# Mutating a nanobody against an endonuclease

The target was an endonuclease: MATKKPKLELEKETRERIASFFRSSGYVVQQEVKNPYGRADIIIKEYLPSGELRVHIVEVKRRNDSNSLKESISQLRHYAMHYGSNTKLYFCTSDKSKLSEESKRIMQANPDILYKVF

The starting nanobody, numbered sequentially like the target: QVQLQESGGGLVQAGGSLRLSCAASGRTISNYSMGWYRQAPGKERELVATIHPFDLTKYADSVRGRFTIARDNAKNTVYLQMNSLNPEDTAVYYCNAKDSEDWGEEAEEYWGQGTQVTVSS

Here is the predicted structure of the unmutated complex.
Amino acid sequence: MATKKPKLELEKETRERIASFFRSSGYVVQQEVKNPYGRADIIIKEYLPSGELRVHIVEVKRRNDSNSLKESISQLRHYAMHYGSNTKLYFCTSDKSKLSEESKRIMQANPDILYKVF
Amino acid sequence: QVQLQESGGGLVQAGGSLRLSCAASGRTISNYSMGWYRQAPGKERELVATIHPFDLTKYADSVRGRFTIARDNAKNTVYLQMNSLNPEDTAVYYCNAKDSEDWGEEAEEYWGQGTQVTVSS
């Protein structure tokens, strides 16, 4: 019996899909951006009706395992130190596997970081 | 296939409020770009508001500050809260969805059948 094993998209490919989508939607998108505190895979800038800037900081990983989550959370926290309170933090992956129990606990401990599958 | 059903339209006096709903079925819309468009008689359909993945939003200048688009992923529904309505807002309002996987020229679009909003003086 032949089994199909879907291949996970390369991290770079997922990052490019996300960035291209938001650019085509008219947002300012930056990739692989450094600041004094760290590096972000994707930055999406949104200007609210008030004129205030909201920054969306996105980390992209190929896998959704606990090590990938821990690494991403650290990177998001460090990069976000450059910005004020009006930031949104995201872990994004193309991995559709259910989160392990450890990964679930990690995300529950970090409710301000949004988990997204792209 | 995604099917969209608008509701919540009706007749309202100027200065009033309405909330439109767009229930989606067939697929979850969490990664879709959703939008509200409107068309008054004899005019071209125009963008009113959009909501994208990560809940990023955009509004037409004519409705900024008065209308709010929101998404409820648990109900697979997009809302348009319309406040401070004036007669110029009278139109058929349409819900639109674009699949996020179709990032370019051939993005599949899905449209609802529309709901009438009439604002009297």
């Amino acid at each position: 019996m032949a089994t199909k094993k879907p291949k996970l998209e390369l991290e770079k490919e997922t990052r490019e899909r996300i960035a291209s989508f938001f650019r085509s939607s008219g947002y300012v998108v930056q990739q692989e951006v450094k600041n004094p505190y760290g590096r972000a895979d994707i930055i999406i800038k949104e200007y609210l009706p008030s004129g205030e800037l909201r920054v969306h900081i996105v980390e992209v990983k190929r896998r959704n395992d606990s090590n990938s989550l821990k690494e991403s959370i650290s990177q998001l926290r460090h990069y976000a130190m450059h910005y004020g309170s009006n930031t949104k933090l995201y872990f994004c992956t193309s991995d559709k596997s259910k989160l392990s129990e450890e990964s679930k606990r990690i995300m529950q401990a970090n409710p301000d970081i949004l988990y997204k599958v792209f | 296939q995604v099917q969209l059903q608008e509701s919540g339209g009706g007749l309202v006096q100027a200065g009033g409020s309405l909330r439109l709903s767009c229930a989606a079925s067939g697929r979850t819309i969490s990664n879709y770009s959703m939008g509200w468009y409107r068309q008054a008689p004899g005019k071209e359909r125009e963008l009113v508001a959009t909501i994208h993945p990560f809940d990023l939003t955009k509004y037409a200048d004519s409705v900024r500050g008065r209308f709010t688009i929101a998404r409820d992923n648990a109900k697979n529904t997009v809302y348009l809260q319309m406040n401070s309505l004036n007669p110029e807002d009278t139109a058929v309002y349409y819900c639109n969805a674009k699949d996020s996987e179709d990032w370019g020229e051939e993005a599949e679009e899905y449209w609802g059948q529309g709901t009438q909003v009439t604002v009297s003086s």

Every structure and outcome here reflects a computer model's view of the interface, not an experiment.

Mutant 1. Basically, S33H/S100Y pushed predicted binding downward. S33 in CDR1 had grazed the target's helical F21, and S100 in CDR3 had rested against it. The mutant could not be placed reliably, perhaps because the larger rings crowded that spot. The starting design remained the running best.

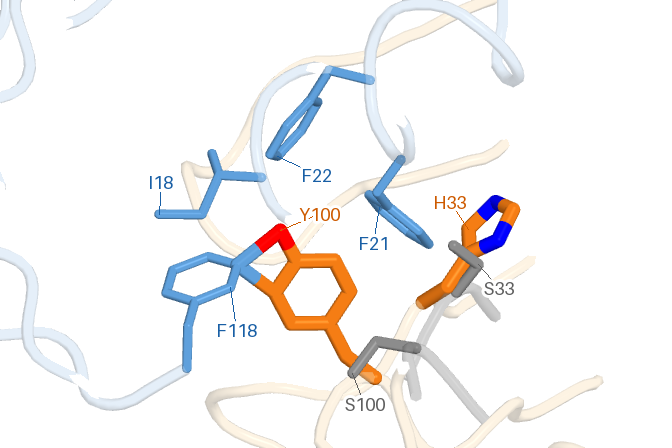
S33H/S100Y near target F21, F22 and F118, with old side chains gray, new ones orange and target residues blue. Dashes in these pictures mark polar contacts in a single prediction; the discussion ignores those that don't recur across predictions.

Mutant 2. With N31D/L56F introduced, the computed verdict was impairment. N31 in CDR1 had hydrogen-bonded to the backbone of target V117, while L56 in CDR2 lay against target F22, Y27, E46 and H56. No dependable pose emerged to separate the effects, and neither mutation was kept.

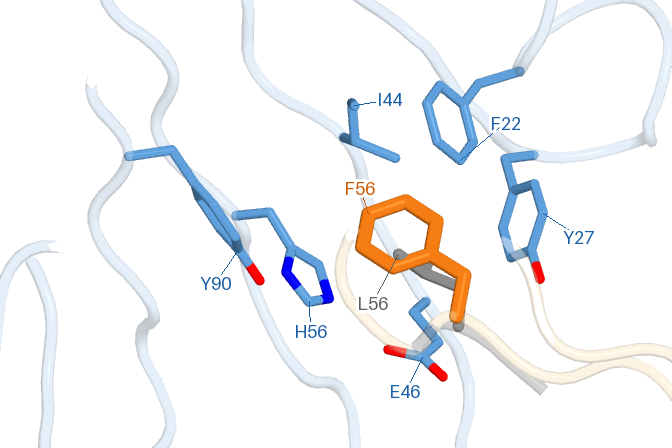
L56F beside target F22, Y27, E46 and H56.

Mutant 3. Predicted engagement of the target by N31V/K58W waned. K58 in CDR2 had leaned on target Y27 and hydrogen-bonded to the backbone of target S25 and G26, where a helix gives way to a loop. Valine cannot hydrogen-bond through its side chain, and tryptophan lacks lysine's flexible, charged tip, which may explain the uncertain pose. The pair was dropped.

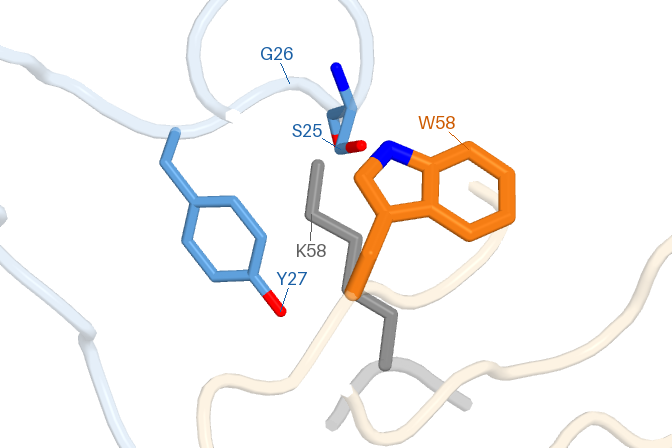
K58W beside target S25, G26 and Y27.

Mutant 4. Introduced into the running best, K58G/S100D produced a loss in modelled binding. Glycine removed the side chain that had reached the target backbone, and aspartate put a charge where serine had met target F21. Either could have cost the mutant a settled pose, and both were discarded.

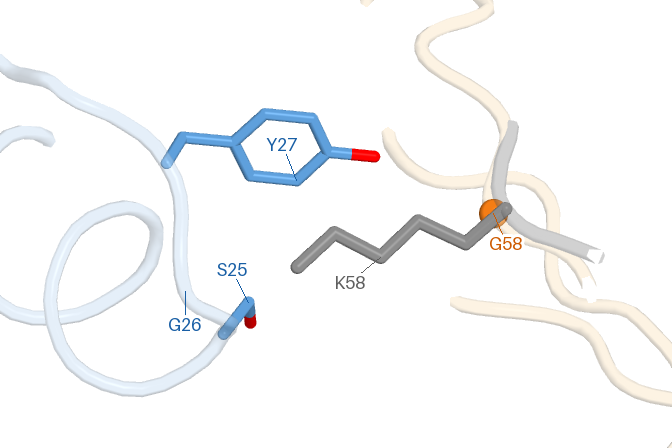
K58G near target S25, G26 and Y27.

Mutant 5. S33G/K58I seemed to diminish predicted affinity. S33 had offered little contact to lose, whereas isoleucine could not reproduce K58's hydrogen bonds. That made the lysine the likelier loss, though there was no trustworthy pose to check. The running best stood.

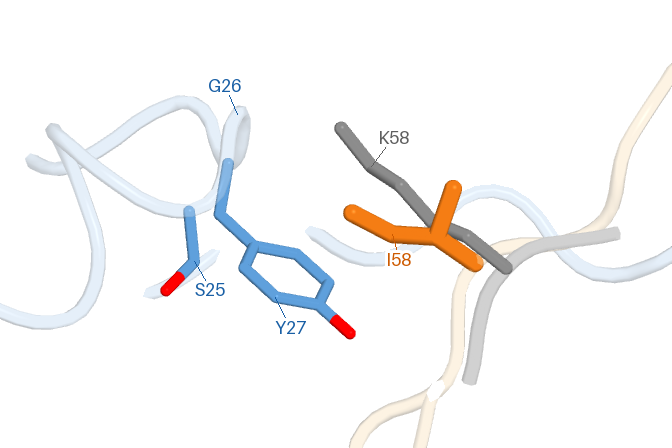
K58I near target S25, G26 and Y27.

Mutant 6. For F54E/S100G, computed binding worsened. F54 in CDR2 had filled a largely hydrophobic pocket formed by target F22, I44, V58, Y90, C92, K116 and F118. Burying glutamate there would probably be costly, and glycine also trimmed the side chain facing target F21. The mutant found no convincing pose and was set aside.

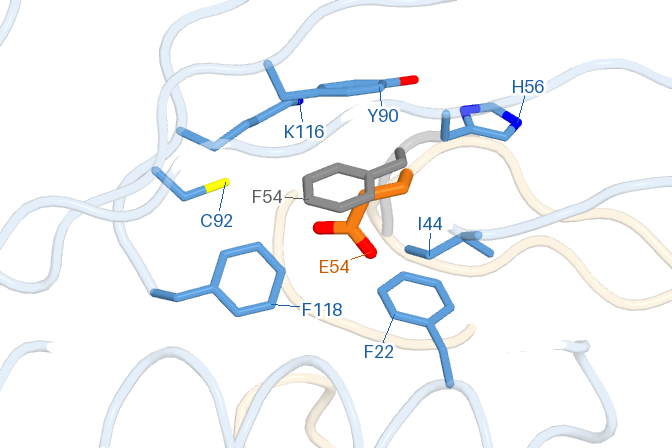
F54E laid onto the earlier pose, among target F22, Y90, C92 and F118.

Mutant 7. Basically, S33I/T57V sent predicted binding down. T57 in CDR2 had hydrogen-bonded to target E46 through its backbone, which valine could also do, and S33 had only skimmed target F21. These contacts did not explain why the pose became unreliable. The starting design stayed in place.

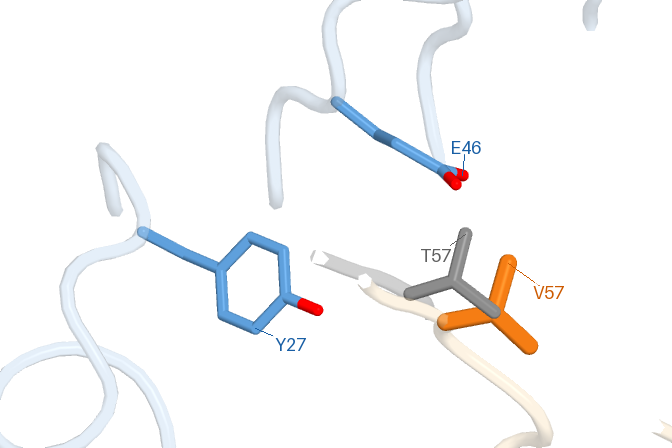
T57V beside target Y27 and E46.

Mutant 8. When F54W/L56F was introduced, the modelled verdict was improvement. W54 occupied the same pocket, giving up target I44 and a backbone hydrogen bond to target Y90. F56 picked up I44 while keeping leucine's contacts. Binder N31 lost its bond to target V117, and binder P53 its contact with target F118. The larger rings plausibly filled this hydrophobic surface better together, and the mutant became the running best.

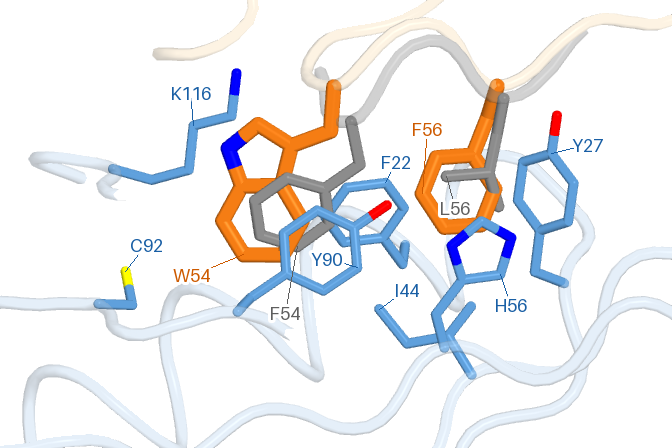
F54W/L56F among target F22, Y27, I44, H56 and Y90.

Mutant 9. Predicted engagement by P53D/F56L waned sharply. P53 in CDR2 had sat against target F21, and aspartate swapped its rigid, nonpolar ring for a charge. Position 56 returned to leucine, which had not reached target I44 earlier. No credible pose remained, and mutant 8 stayed ahead.

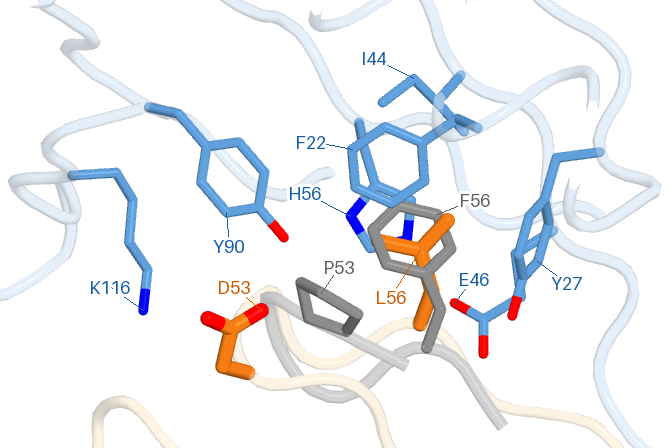
P53D/F56L near target F22, Y27, I44 and K116.

Mutant 10. Introduced into the running best, P53A/S100A produced a large loss in computed binding. Both original residues had touched target F21. Alanine may have loosened CDR2 or thinned the cover over that ring, but the pose was too uncertain to tell. Neither mutation was retained.

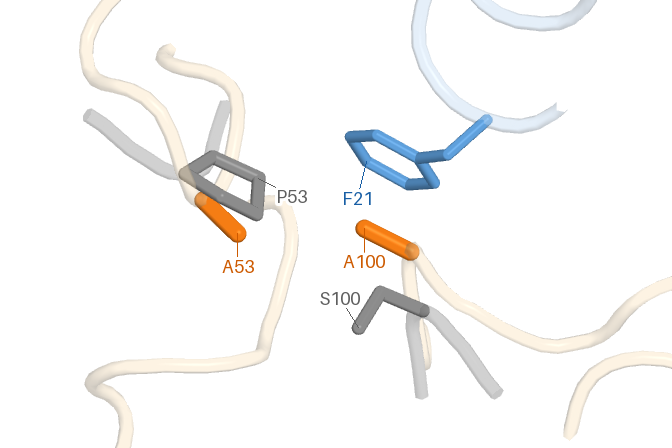
P53A/S100A laid onto the earlier pose, beside target F21.

Mutant 11. N31D/F56Y seemed to diminish predicted affinity greatly. N31 now only brushed target V117, but F56 was nestled among target F22, Y27, I44, E46 and H56. Tyrosine's added hydroxyl may have lacked room or a partner there. The mutant had no secure pose and was dropped.

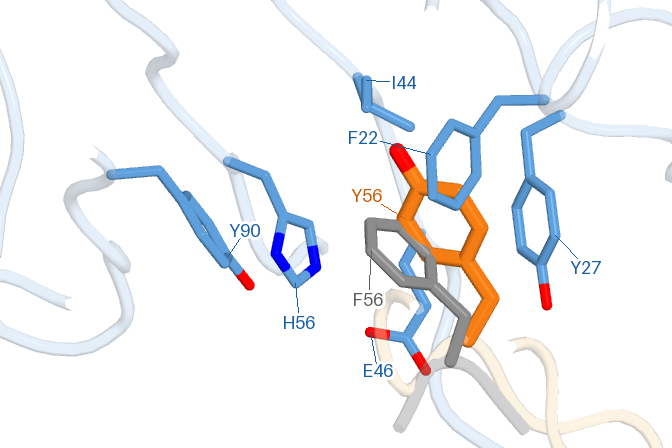
F56Y, from N31D/F56Y, laid onto the earlier pose among target F22, Y27 and I44.

Mutant 12. For N31I/F56Y, modelled binding worsened markedly, again without a reliable pose. A charged and a hydrophobic residue at the marginal position 31 had now fared alike. That cast suspicion on the shared tyrosine, although it was never tested alone. Mutant 8 remained the running best.

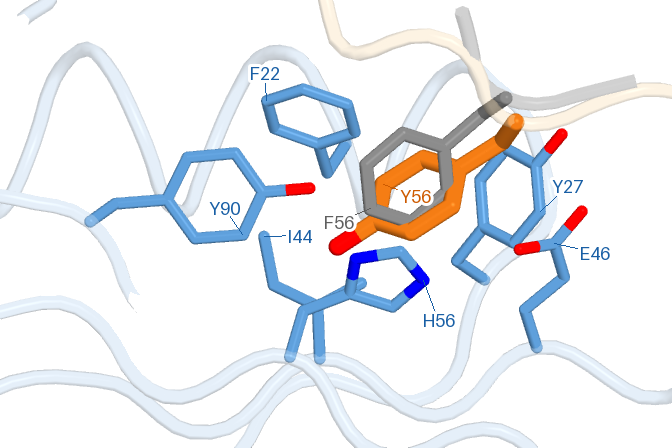
F56Y, from N31I/F56Y, laid onto the earlier pose among target I44, E46 and H56.

Mutant 13. Basically, F56V/D99R pushed predicted binding far upward. The smaller V56 kept target F22, Y27 and E46 but let go of I44 and H56. Position 99 in CDR3 made no lasting target contact with either charge. Elsewhere, binder H52 and T57 gained hydrogen bonds to target Y27 and E46 respectively, binder W103 reached target F22, and W54 lost target F118. The mutated residues' own contacts did not explain the gain, so the effect may have been indirect. Both mutations were carried forward.

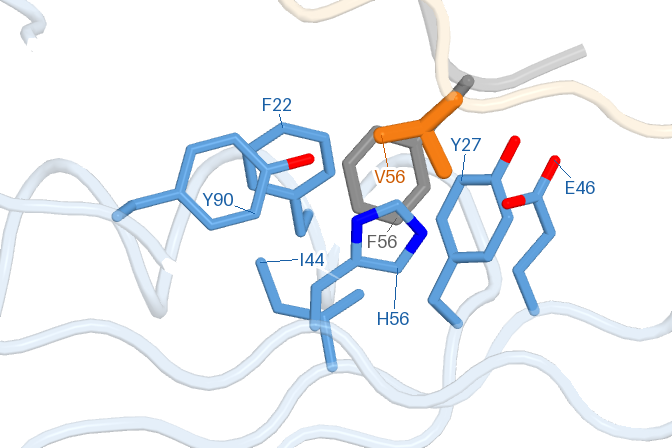
F56V among target F22, Y27, I44, E46 and H56.

Mutant 14. With T57D/W103L introduced, the computed verdict was severe impairment. W103 in CDR3 had covered target F21, F22 and F118, an aromatic patch that leucine probably could not span. Aspartate replaced a threonine bonded to target E46, potentially setting like charges together. The pose became doubtful, and mutant 13 kept its place.

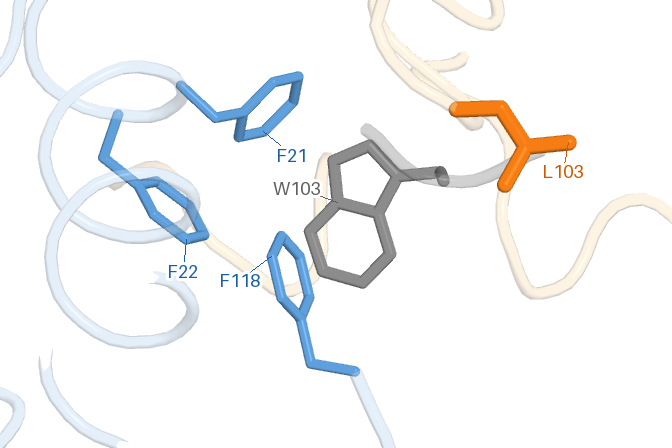
W103L laid onto the earlier pose, beside target F21, F22 and F118.

Mutant 15. Predicted engagement by V56F/T57I intensified. F56 recovered target I44 and H56, while I57 gave up threonine's hydrogen bonds and only grazed target Y27 and E46. Binder D102 gained packing and a hydrogen bond with target S20. Binder H52 traded its bond to target Y27 for contact with target S25, and W54 and W103 lost target I18 and F22 respectively. Fuller packing may have outweighed the lost bonds. This became the running best.

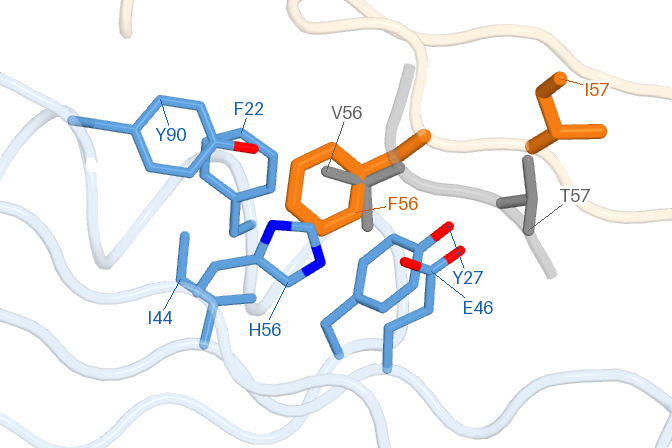
V56F/T57I among target F22, Y27, I44, E46 and H56.

Mutant 16. Introduced into the running best, W54F/F56L produced a steep loss in predicted binding. A pose survived, but F54 no longer reached target V58, and L56 missed target E46. Binder I57 gained a backbone hydrogen bond to E46, while H52 slipped off target S25 and D102 loosened its hold on target S20 and F21. The smaller pair apparently underfilled the site and was not kept.

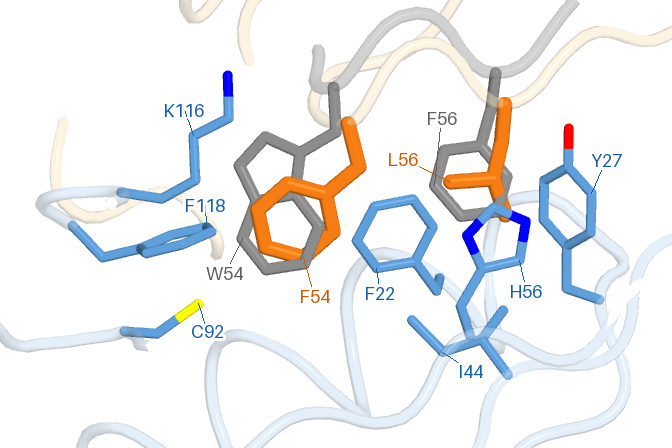
W54F/F56L among target F22, Y27, I44, C92 and F118.

The overall best was mutant 15, carrying F54W/L56F/T57I/D99R. Its interface was modelled with confidence, and its predicted binding was far better than the starting design's.

Its sequence was: QVQLQESGGGLVQAGGSLRLSCAASGRTISNYSMGWYRQAPGKERELVATIHPWDFIKYADSVRGRFTIARDNAKNTVYLQMNSLNPEDTAVYYCNAKRSEDWGEEAEEYWGQGTQVTVSS

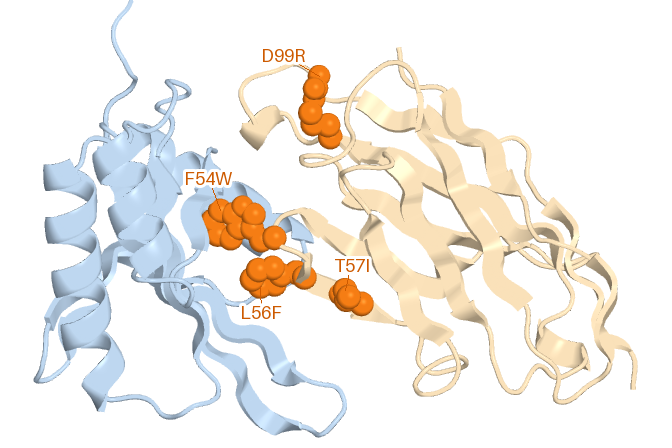
The final complex, with the target pale blue, the binder pale orange and side chains that differ from the start as orange spheres.

The predictions favored an interface led by large hydrophobic side chains in CDR2: tryptophan at 54 in the pocket around target F22, V58, Y90 and C92, and phenylalanine at 56 against target Y27, I44 and H56. Valine at 56 also did well when it arrived with R99, which stayed in the best design without a clear contact of its own.

Around that core, the models favored keeping the binder's rigid P53 and broad W103 on target F21, H52 on target Y27, K58 donating a hydrogen bond to the target's G26 backbone, and polar D102 bonding to the helix at target S20. Framework R64 rested on target P49, and position 57 tolerated isoleucine.

The predictions argued against a negative charge at 53, 54 or 57, tyrosine at 56, a smaller residue at 103, and replacing K58 or S100. Because mutations always came in pairs, each of these cautions remains an inference.